# Nanobody mutants against a helix-turn-helix domain-containing protein

The target is a helix-turn-helix domain-containing protein from Actinomycetes.

Target sequence: MAPADTPGDRAASVSNATSASQFLTVAEVASLMRVSKMTVYRLVHNGELPAVRVGRSFRVHAKAVHDYLETSYFDAG

Starting nanobody, numbered sequentially along the chain: QLQLVESGGGLVQAGGSMRLSCAASRNIEYLNMGWHRQAPGKQRELVAKIVLTFIEYADSVKGRFTISRDNTKNTVYLQMNSLKVEDTAVYYCAAASLAYKATYWGQGTQVTVSS

Predicted complex (target, then binder):
């Protein structure tokens, strides 16, 4: 089985794993999304993954990761 | 901003195969891309979607349809195998982007499966 799950399964897992934590590091996001940290930086710089800058690093709200993986967000308006 | 053009639809007999293409006017690598379909008198429904490496299918098409993406051609594909009459619908390509705060739709391509 490849390491990638369906978007729905991963989004639900992200919600469950991060319910007590509101903000994630780039490393934590990369692990949850199963991509490199470079990909996470590109998503942030492209505007596809909202983030806040904290000193020299970025923090990403767990909801933003969930919303990115779930396309229905934009259709709901 | 972003234009999506579907192609590859047409008439196919049940049990047959067909591949749809969705050519995008811009880079789609980090977008949520998907295929939806609308049969006459029914609501549009998700068929398949791809975001990064994650892929999801509607239960009714699992094992028969495969979504894929070629980022060098800015194109998303839907390979449809073992087609059934109930797969008859207009198929739409969609792209969702937080940067654009929008969902973009193609004009659709008709797929007709005859018995």
């Amino acid at each position: 089985m490849a390491p990638a799950d369906t978007p729905g399964d991963r989004a639900a897992s992200v919600s469950n794993a991060t319910s007590a934590s509101q903000f994630l590091t780039v490393a934590e996001v990369a692990s949850l999304m199963r991509v490199s940290k470079m990909t996470v930086y590109r998503l942030v710089h492209n505007g596809e993954l909202p983030a806040v800058r904290v000193g020299r690093s970025f923090r990403v709200h767990a909801k933003a990761v969930h919303d990115y993986l779930e396309t229905s967000y934009f259709d709901a308006g | 901003q972003l234009q999506l053009v579907e192609s590859g639809g047409g008439l196919v007999q049940a049990g047959g195969s067909m591949r749809l293409s969705c050519a995008a006017s811009r880079n789609i690598e980090y977008l949520n891309m998907g295929w939806h379909r609308q049969a006459p008198g029914k609501q549009r429904e998700l068929v398949a979607k791809i975001v990064l490496t994650f892929i999801e299918y509607a239960d009714s098409v699992k094992g028969r349809f495969t979504i894929s993406r070629d980022n060098t051609k800015n194109t998303v594909y839907l390979q449809m195998n073992s087609l059934k009459v109930e797969d008859t619908a207009v198929y739409y390509c969609a792209a969702a982007s937080l940067a654009y705060k929008a969902t973009y739709w193609g004009q659709g391509t008709q797929v007709t499966v005859s018995s």

All structures and effects on binding described here are computed predictions, and none is a laboratory measurement.

## Leucine in place of Asn32

With leucine in place of Asn32 in the binder's CDR1, predicted affinity falls far below that of the starting design, which is the initial reference. The asparagine hydrogen-bonds to the backbone of target Tyr68, which a leucine side chain cannot do. The mutant has no reliable predicted placement on the target, so the cause is uncertain. Asn32 stays.

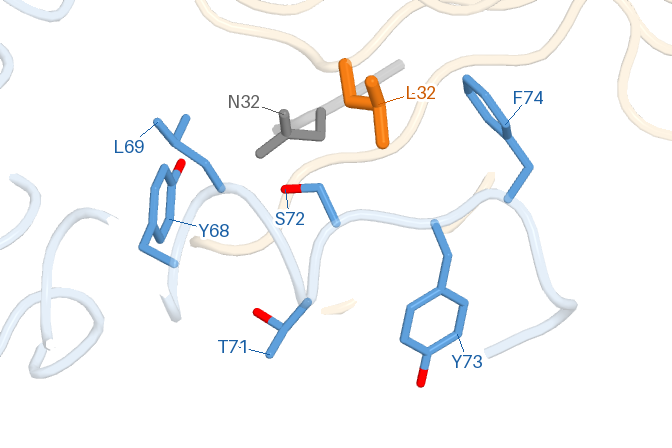
Leucine (orange) in place of binder Asn32 (gray), with target residues including Tyr68, Thr71 and Phe74 in blue. Here and below, any dashes link polar atoms that lie close in one sampled model; the discussion ignores those that don't recur across predictions.

## Isoleucine in place of Lys49

Isoleucine in place of Lys49, in CDR2, makes the modelled interaction much weaker. The lysine lies against target Pro7 and Thr71, forming a salt bridge with Glu70 and a hydrogen bond to Thr71. Losing its charged tip may be responsible, although this mutant's position is also too uncertain to interpret. The reference is unchanged.

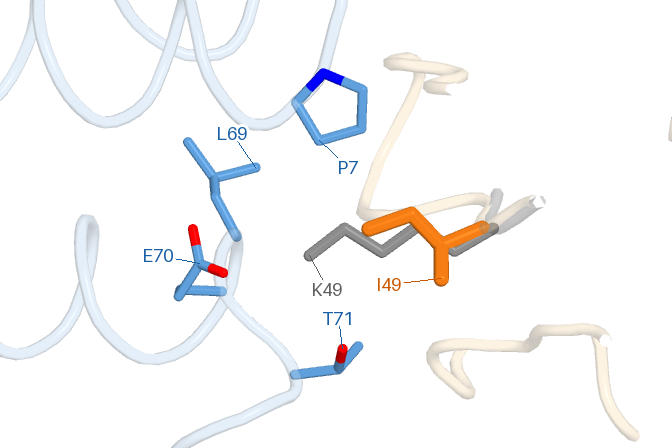
Isoleucine in place of binder Lys49, overlaid on the reference pose beside target Pro7, Glu70 and Thr71.

## Lysine in place of Thr103

In CDR3, lysine in place of Thr103 is predicted to be harmless, with no clear benefit. The threonine only grazes target Phe74, whereas the longer lysine rests against target Tyr73 and hydrogen-bonds to the backbones of Tyr73 and Asp75. The cost of immobilizing a flexible, well-hydrated side chain may cancel these gains, and the mutation is not retained.

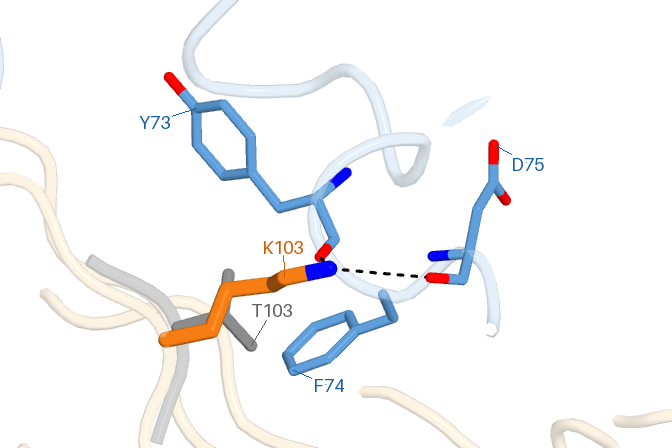
Lysine in place of binder Thr103, with target Tyr73, Phe74 and Asp75.

## Leucine in place of Tyr30

With leucine in place of Tyr30 in CDR1, predicted affinity increases. Leucine gives up contact with target Thr39 but still meets Arg42 and Leu43, and its backbone keeps a hydrogen bond to target Tyr68. Next door, binder Glu29 gains a salt bridge with target Arg42, suggesting that the smaller hydrophobic side chain lets these charges approach. This mutant becomes the reference.

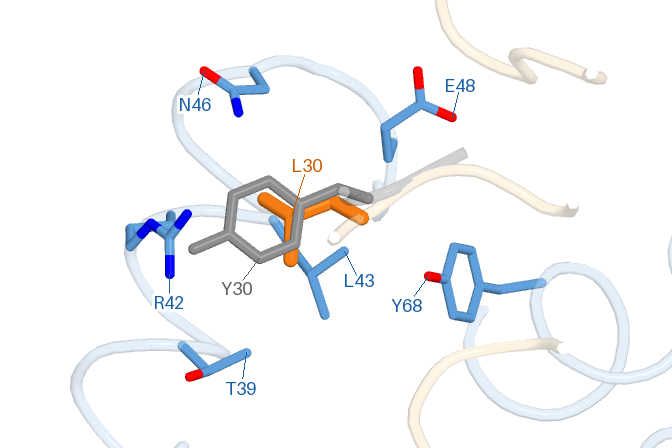
Leucine in place of binder Tyr30, with target Thr39, Arg42, Leu43 and Tyr68.

## Isoleucine in place of Lys49, alongside Leu30

On the Leu30 reference, isoleucine in place of Lys49 is again predicted to be very harmful. Here the CDR2 lysine touches target Pro7 and Phe74 and hydrogen-bonds to the backbone of Thr71. Isoleucine merely brushes target Tyr73, and binder Asn32 loses contact with target Thr71. The site appears to need lysine's reach and polar tip, and Lys49 is kept.

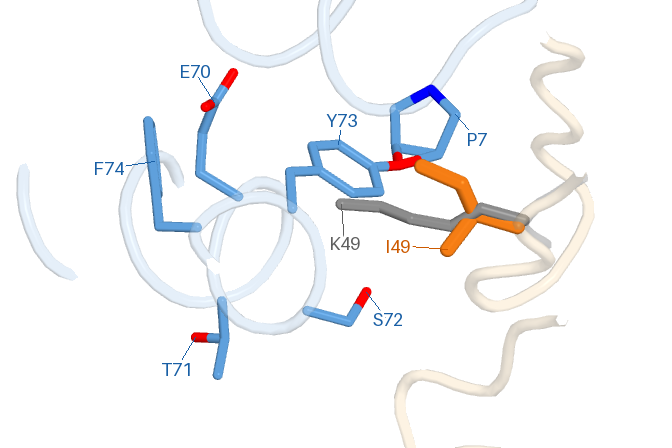
Isoleucine in place of Lys49 in the Leu30 binder, with target Pro7, Thr71, Tyr73 and Phe74.

## Proline in place of Asn32

Proline in place of Asn32 makes the modelled interaction stronger. In the current reference, this CDR1 asparagine simply rests against target Thr71. Proline contacts both Thr71 and Tyr68 of the target, while binder Lys49 gains a hydrogen bond to the backbone of target Glu70. The compact ring plausibly fits this surface and steadies the loop. Pro32 joins Leu30 in the reference.

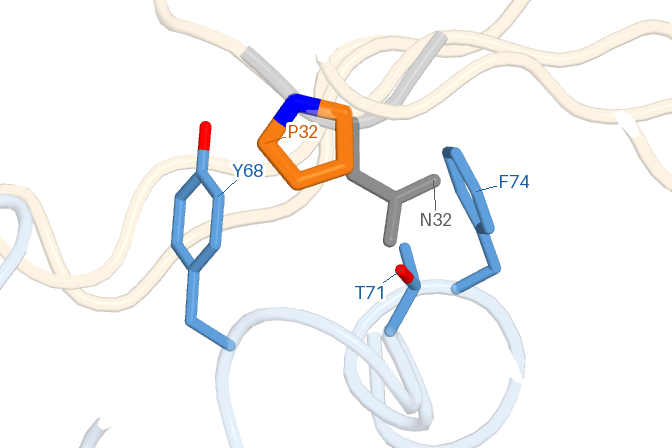
Proline in place of binder Asn32, with target Tyr68, Thr71 and Phe74.

## Methionine in place of Gly34

Methionine in place of Gly34, at the end of CDR1, is predicted to be helpful. Glycine hardly reaches target Phe74, but methionine lies against it, probably filling space beside the aromatic ring with a flexible nonpolar chain. Binder Lys49 gains a hydrogen bond to target Thr71, while binder Thr103 loses one to the backbone of target Tyr73. The reference now carries Leu30, Pro32 and Met34.

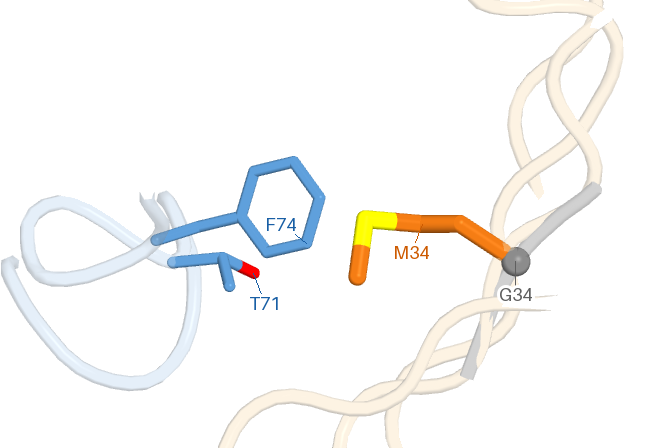
Methionine in place of binder Gly34, with target Thr71 and Phe74.

## Asparagine in place of Pro32

When asparagine returns in place of Pro32, predicted affinity decreases. It hydrogen-bonds to the backbones of target Tyr68 and Thr71 but lacks proline's close fit against Tyr68. Binder Leu98 also exchanges target Pro50 and Tyr73 for Tyr68. Shape and rigidity seem to matter more here than added hydrogen bonds, and Pro32 remains.

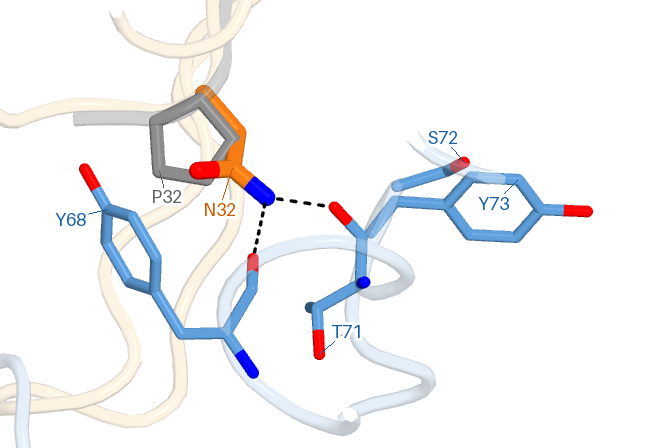
Asparagine in place of binder Pro32, with target Tyr68, Thr71, Ser72 and Tyr73.

## Glutamine in place of Leu30

With glutamine in place of Leu30 in CDR1, the modelled interaction gets much weaker. Glutamine preserves the contacts with target Arg42, Leu43 and Tyr68 and adds a hydrogen bond to Asn46, so the contacts alone do not explain the result. One possibility is that a polar amide is costly to bury beside target Leu43. The reference keeps Leu30.

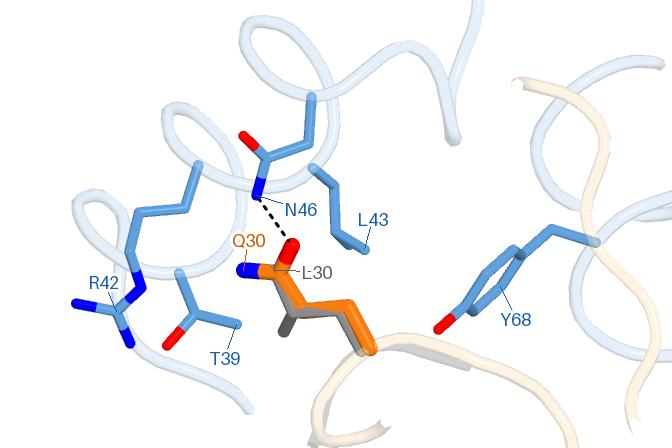
Glutamine in place of binder Leu30, with target Arg42, Leu43, Asn46 and Tyr68.

## Proline in place of Leu30

Proline in place of Leu30 is predicted to be harmful and is not adopted. The binder's backbone hydrogen bond to target Tyr68 survives, but the contacts with target Arg42 and Leu43 disappear. Although nonpolar, proline is probably too short to reach the stretch of helix that leucine covers.

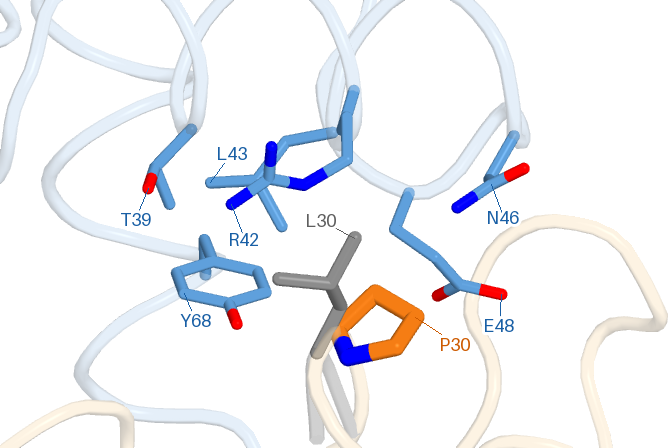
Proline in place of binder Leu30, with target Arg42, Leu43 and Tyr68.

## Serine in place of Glu56

Serine in place of Glu56, in CDR2, leaves predicted affinity about the same. The glutamate lies against target Thr6 and Pro7 without forming a salt bridge, and the shorter serine makes no consistent contact with the target. This suggests that the glutamate contributes little. The reference does not change.

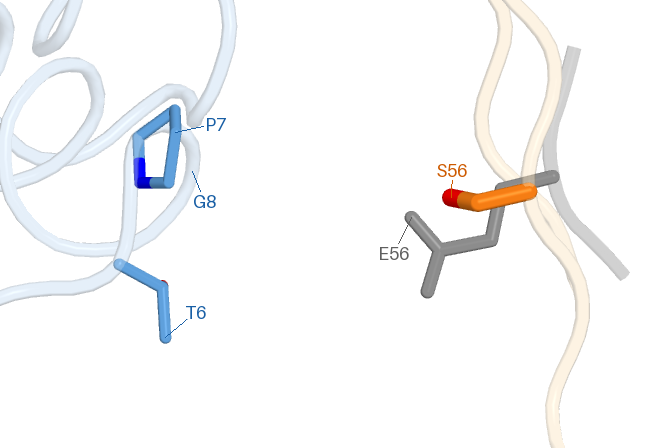
Serine in place of binder Glu56, with target Thr6, Pro7 and Gly8.

## Proline in place of Leu98

With proline in place of Leu98 in CDR3, predicted affinity decreases sharply. Leucine sits against target Glu48, Pro50 and Tyr73, and its backbone hydrogen-bonds to Glu48. Proline touches target Glu48, Tyr68 and Phe74 but loses that bond, plausibly because it has no backbone amide hydrogen to donate. Binder Lys49 also parts from target Pro7. Leu98 is retained.

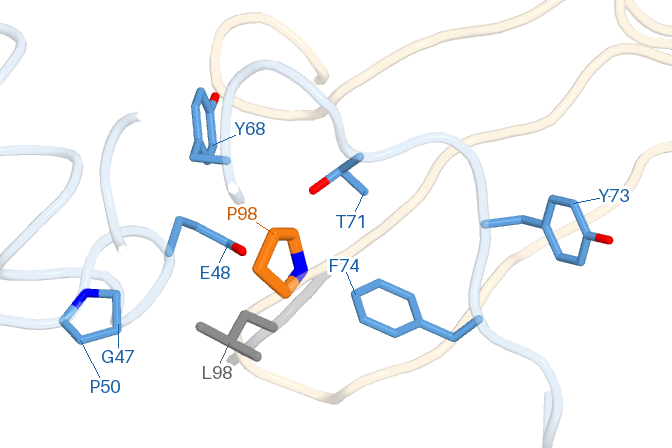
Proline in place of binder Leu98, with target Glu48, Pro50, Tyr68, Tyr73 and Phe74.

## Threonine in place of Glu56

Threonine in place of Glu56 is predicted to be harmless but brings no advantage, so it is not carried forward. Like serine, it has no lasting contact with the target. Binder Lys49 and Val51 also lose touch with target Pro7, and binder Phe54 with target Asp5. Some loosening of CDR2 against the target's N-terminal segment therefore seems tolerable.

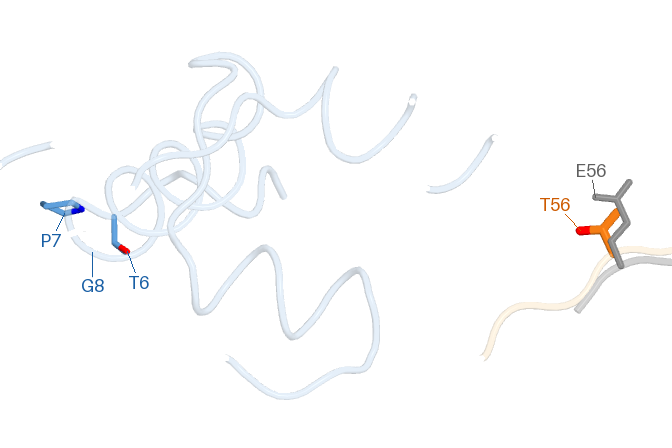
Threonine in place of binder Glu56, with target Thr6, Pro7 and Gly8.

## Isoleucine in place of Pro32

Isoleucine in place of Pro32 leaves the modelled interaction far weaker. It still meets target Tyr68 and Thr71, but the nanobody shifts on the target. Binder Leu31 separates from target Glu48, and binder Lys49 leaves target Pro7 and rearranges its hydrogen bonds. Together with the leucine mutant, this suggests that bulky, branched side chains fit this CDR1 position poorly. Pro32 stays.

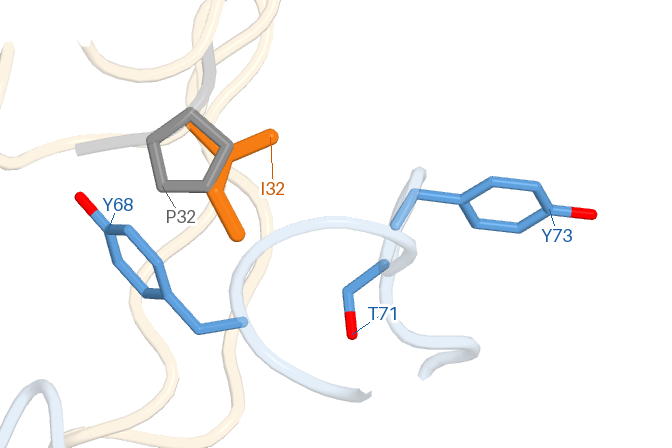
Isoleucine in place of binder Pro32, with target Tyr68, Thr71 and Tyr73.

## Arginine in place of Leu98

With arginine in place of Leu98, predicted affinity is essentially unchanged. Arginine preserves both the backbone hydrogen bond to target Glu48 and the contacts with Glu48, Pro50 and Tyr73. Its aliphatic stem probably stands in for leucine, and no salt bridge appears despite the nearby glutamate. The reference keeps Leu98.

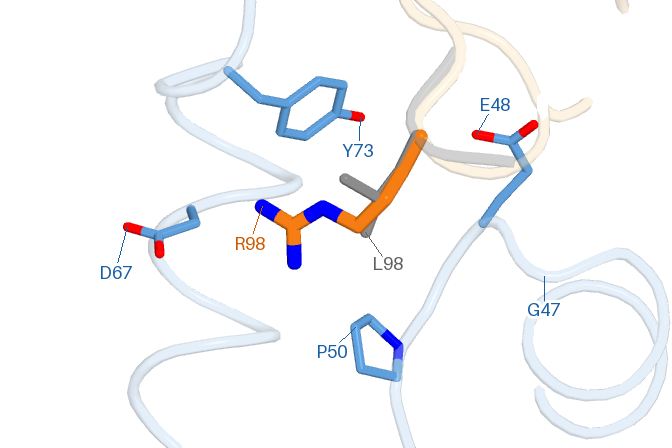
Arginine in place of binder Leu98, with target Glu48, Pro50 and Tyr73.

## Phenylalanine in place of Leu98

Phenylalanine in place of Leu98 weakens the modelled interaction. The backbone bond to target Glu48 persists, but the ring trades target Pro50 and Tyr73 for Asp67, Tyr68, Thr71 and Phe74. Target Thr71 in turn loses its contact with binder Pro32 and its hydrogen bond with binder Lys49. The rigid ring appears to intrude on their site, and the mutation is dropped.

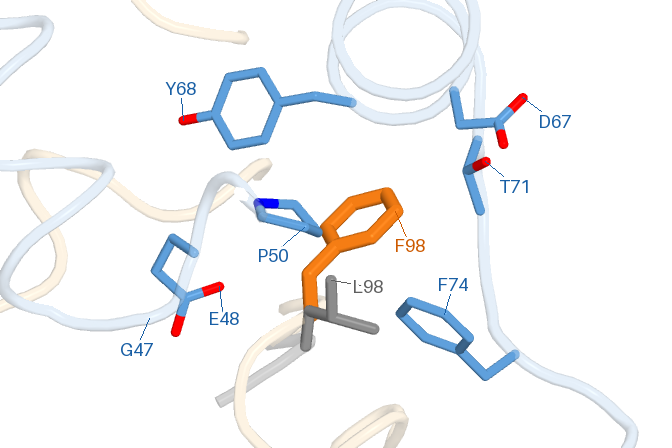
Phenylalanine in place of binder Leu98, with target Glu48, Pro50, Asp67, Tyr68, Thr71 and Phe74.

## Tyrosine in place of Ser97

In CDR3, tyrosine in place of Ser97 is predicted to be harmful. Serine's hydroxyl hydrogen-bonds to target Glu48, whereas tyrosine only skims Glu48 and Phe74. Binder Leu31 and Pro32 also lose their respective contacts with target Glu48 and Thr71. Tyrosine probably holds its hydroxyl too far out to replace the bond, and Ser97 remains.

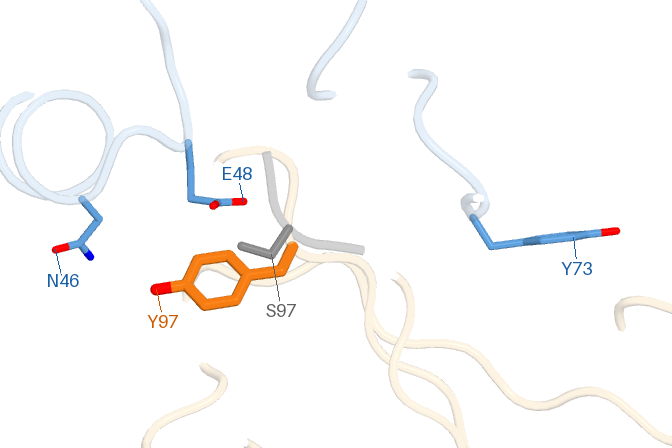
Tyrosine in place of binder Ser97, with target Asn46, Glu48 and Tyr73.

## Leucine in place of Phe54

Leucine in place of Phe54, in CDR2, decreases predicted affinity. The phenylalanine spans target Asp5, Pro7, Arg10, Met33, Arg34 and Leu69, while leucine reaches only Thr6, Pro7 and Arg10. Binder Leu52 also loses contact with target Met33. The broad aromatic ring seems necessary to reach the hydrophobic part of this site, and it is kept.

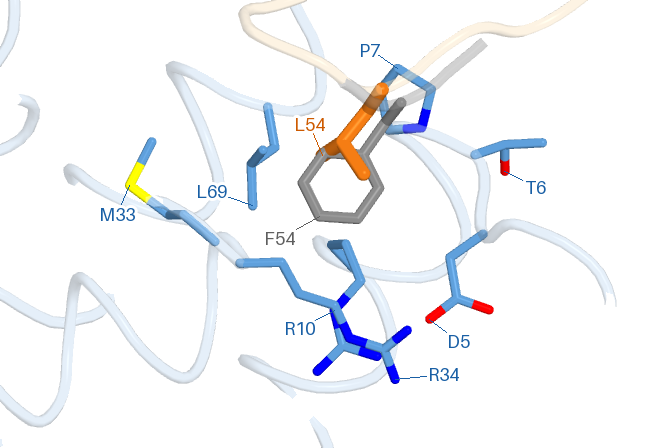
Leucine in place of binder Phe54, with target Pro7, Arg10, Met33, Arg34 and Leu69.

## Lysine in place of Ala96

With lysine in place of Ala96 in CDR3, the modelled interaction is about as strong as before. Lysine keeps alanine's contacts with target Tyr73 and Phe74, hydrogen-bonds to the backbone of Thr71 and forms a salt bridge with Asp75. Stripping water from the charged groups may offset these additions. The mutation is not retained.

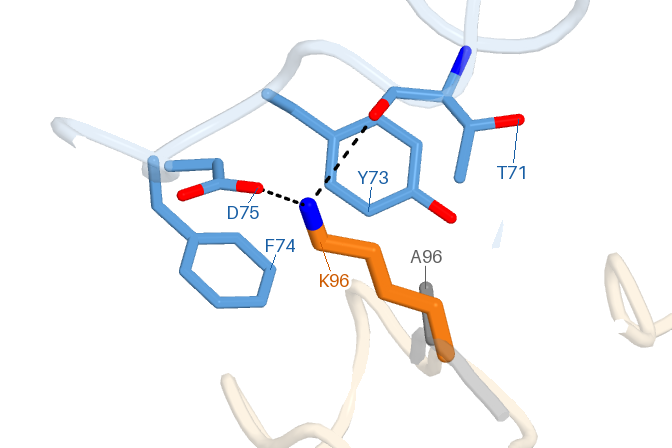
Lysine in place of binder Ala96, with target Thr71, Tyr73, Phe74 and Asp75.

## Leu30, Pro32 and Met34 combined

The best design overall has leucine in place of Tyr30, proline in place of Asn32 and methionine in place of Gly34, all in CDR1. Its interface is modelled with confidence, and its predicted interaction is far stronger than that of the starting nanobody.

Final sequence: QLQLVESGGGLVQAGGSMRLSCAASRNIELLPMMWHRQAPGKQRELVAKIVLTFIEYADSVKGRFTISRDNTKNTVYLQMNSLKVEDTAVYYCAAASLAYKATYWGQGTQVTVSS

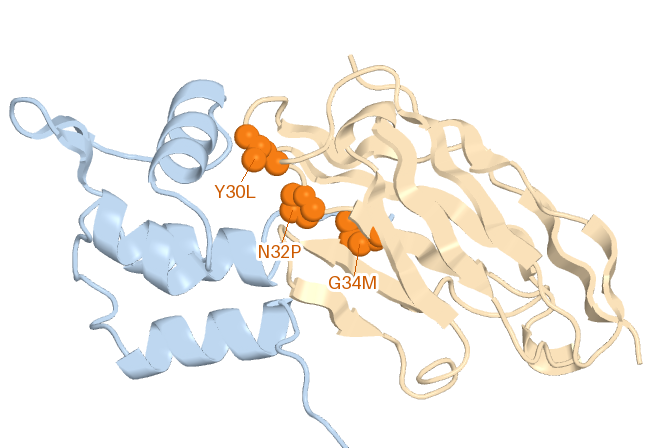
The final complex, with the target in pale blue, the binder in pale orange and the mutated side chains Leu30, Pro32 and Met34 as orange spheres.

## What the target wants from a binder

In CDR1, the predictions favor nonpolar side chains matched to the available space: leucine at position 30 against target Arg42 and Leu43, proline at 32 against target Tyr68 and Thr71, and methionine at 34 against target Phe74. In CDR2, they favor lysine at 49 for hydrogen bonds to target Glu70 and Thr71, and phenylalanine at 54 to reach target Met33 and Leu69. In CDR3, they favor hydrogen bonds to target Glu48 from Ser97 and from the backbone of position 98, where leucine and arginine serve about equally.

The predictions disfavor glutamine, proline or tyrosine at binder position 30, branched hydrophobic residues or asparagine at 32, isoleucine at 49, leucine at 54, tyrosine at 97, and proline or phenylalanine at 98. Position 56 tolerates small polar residues, and lysine at 96 or 103 adds contacts without raising predicted affinity. Overall, the models favor a close nonpolar fit that preserves the polar anchors at 49, 97 and 98.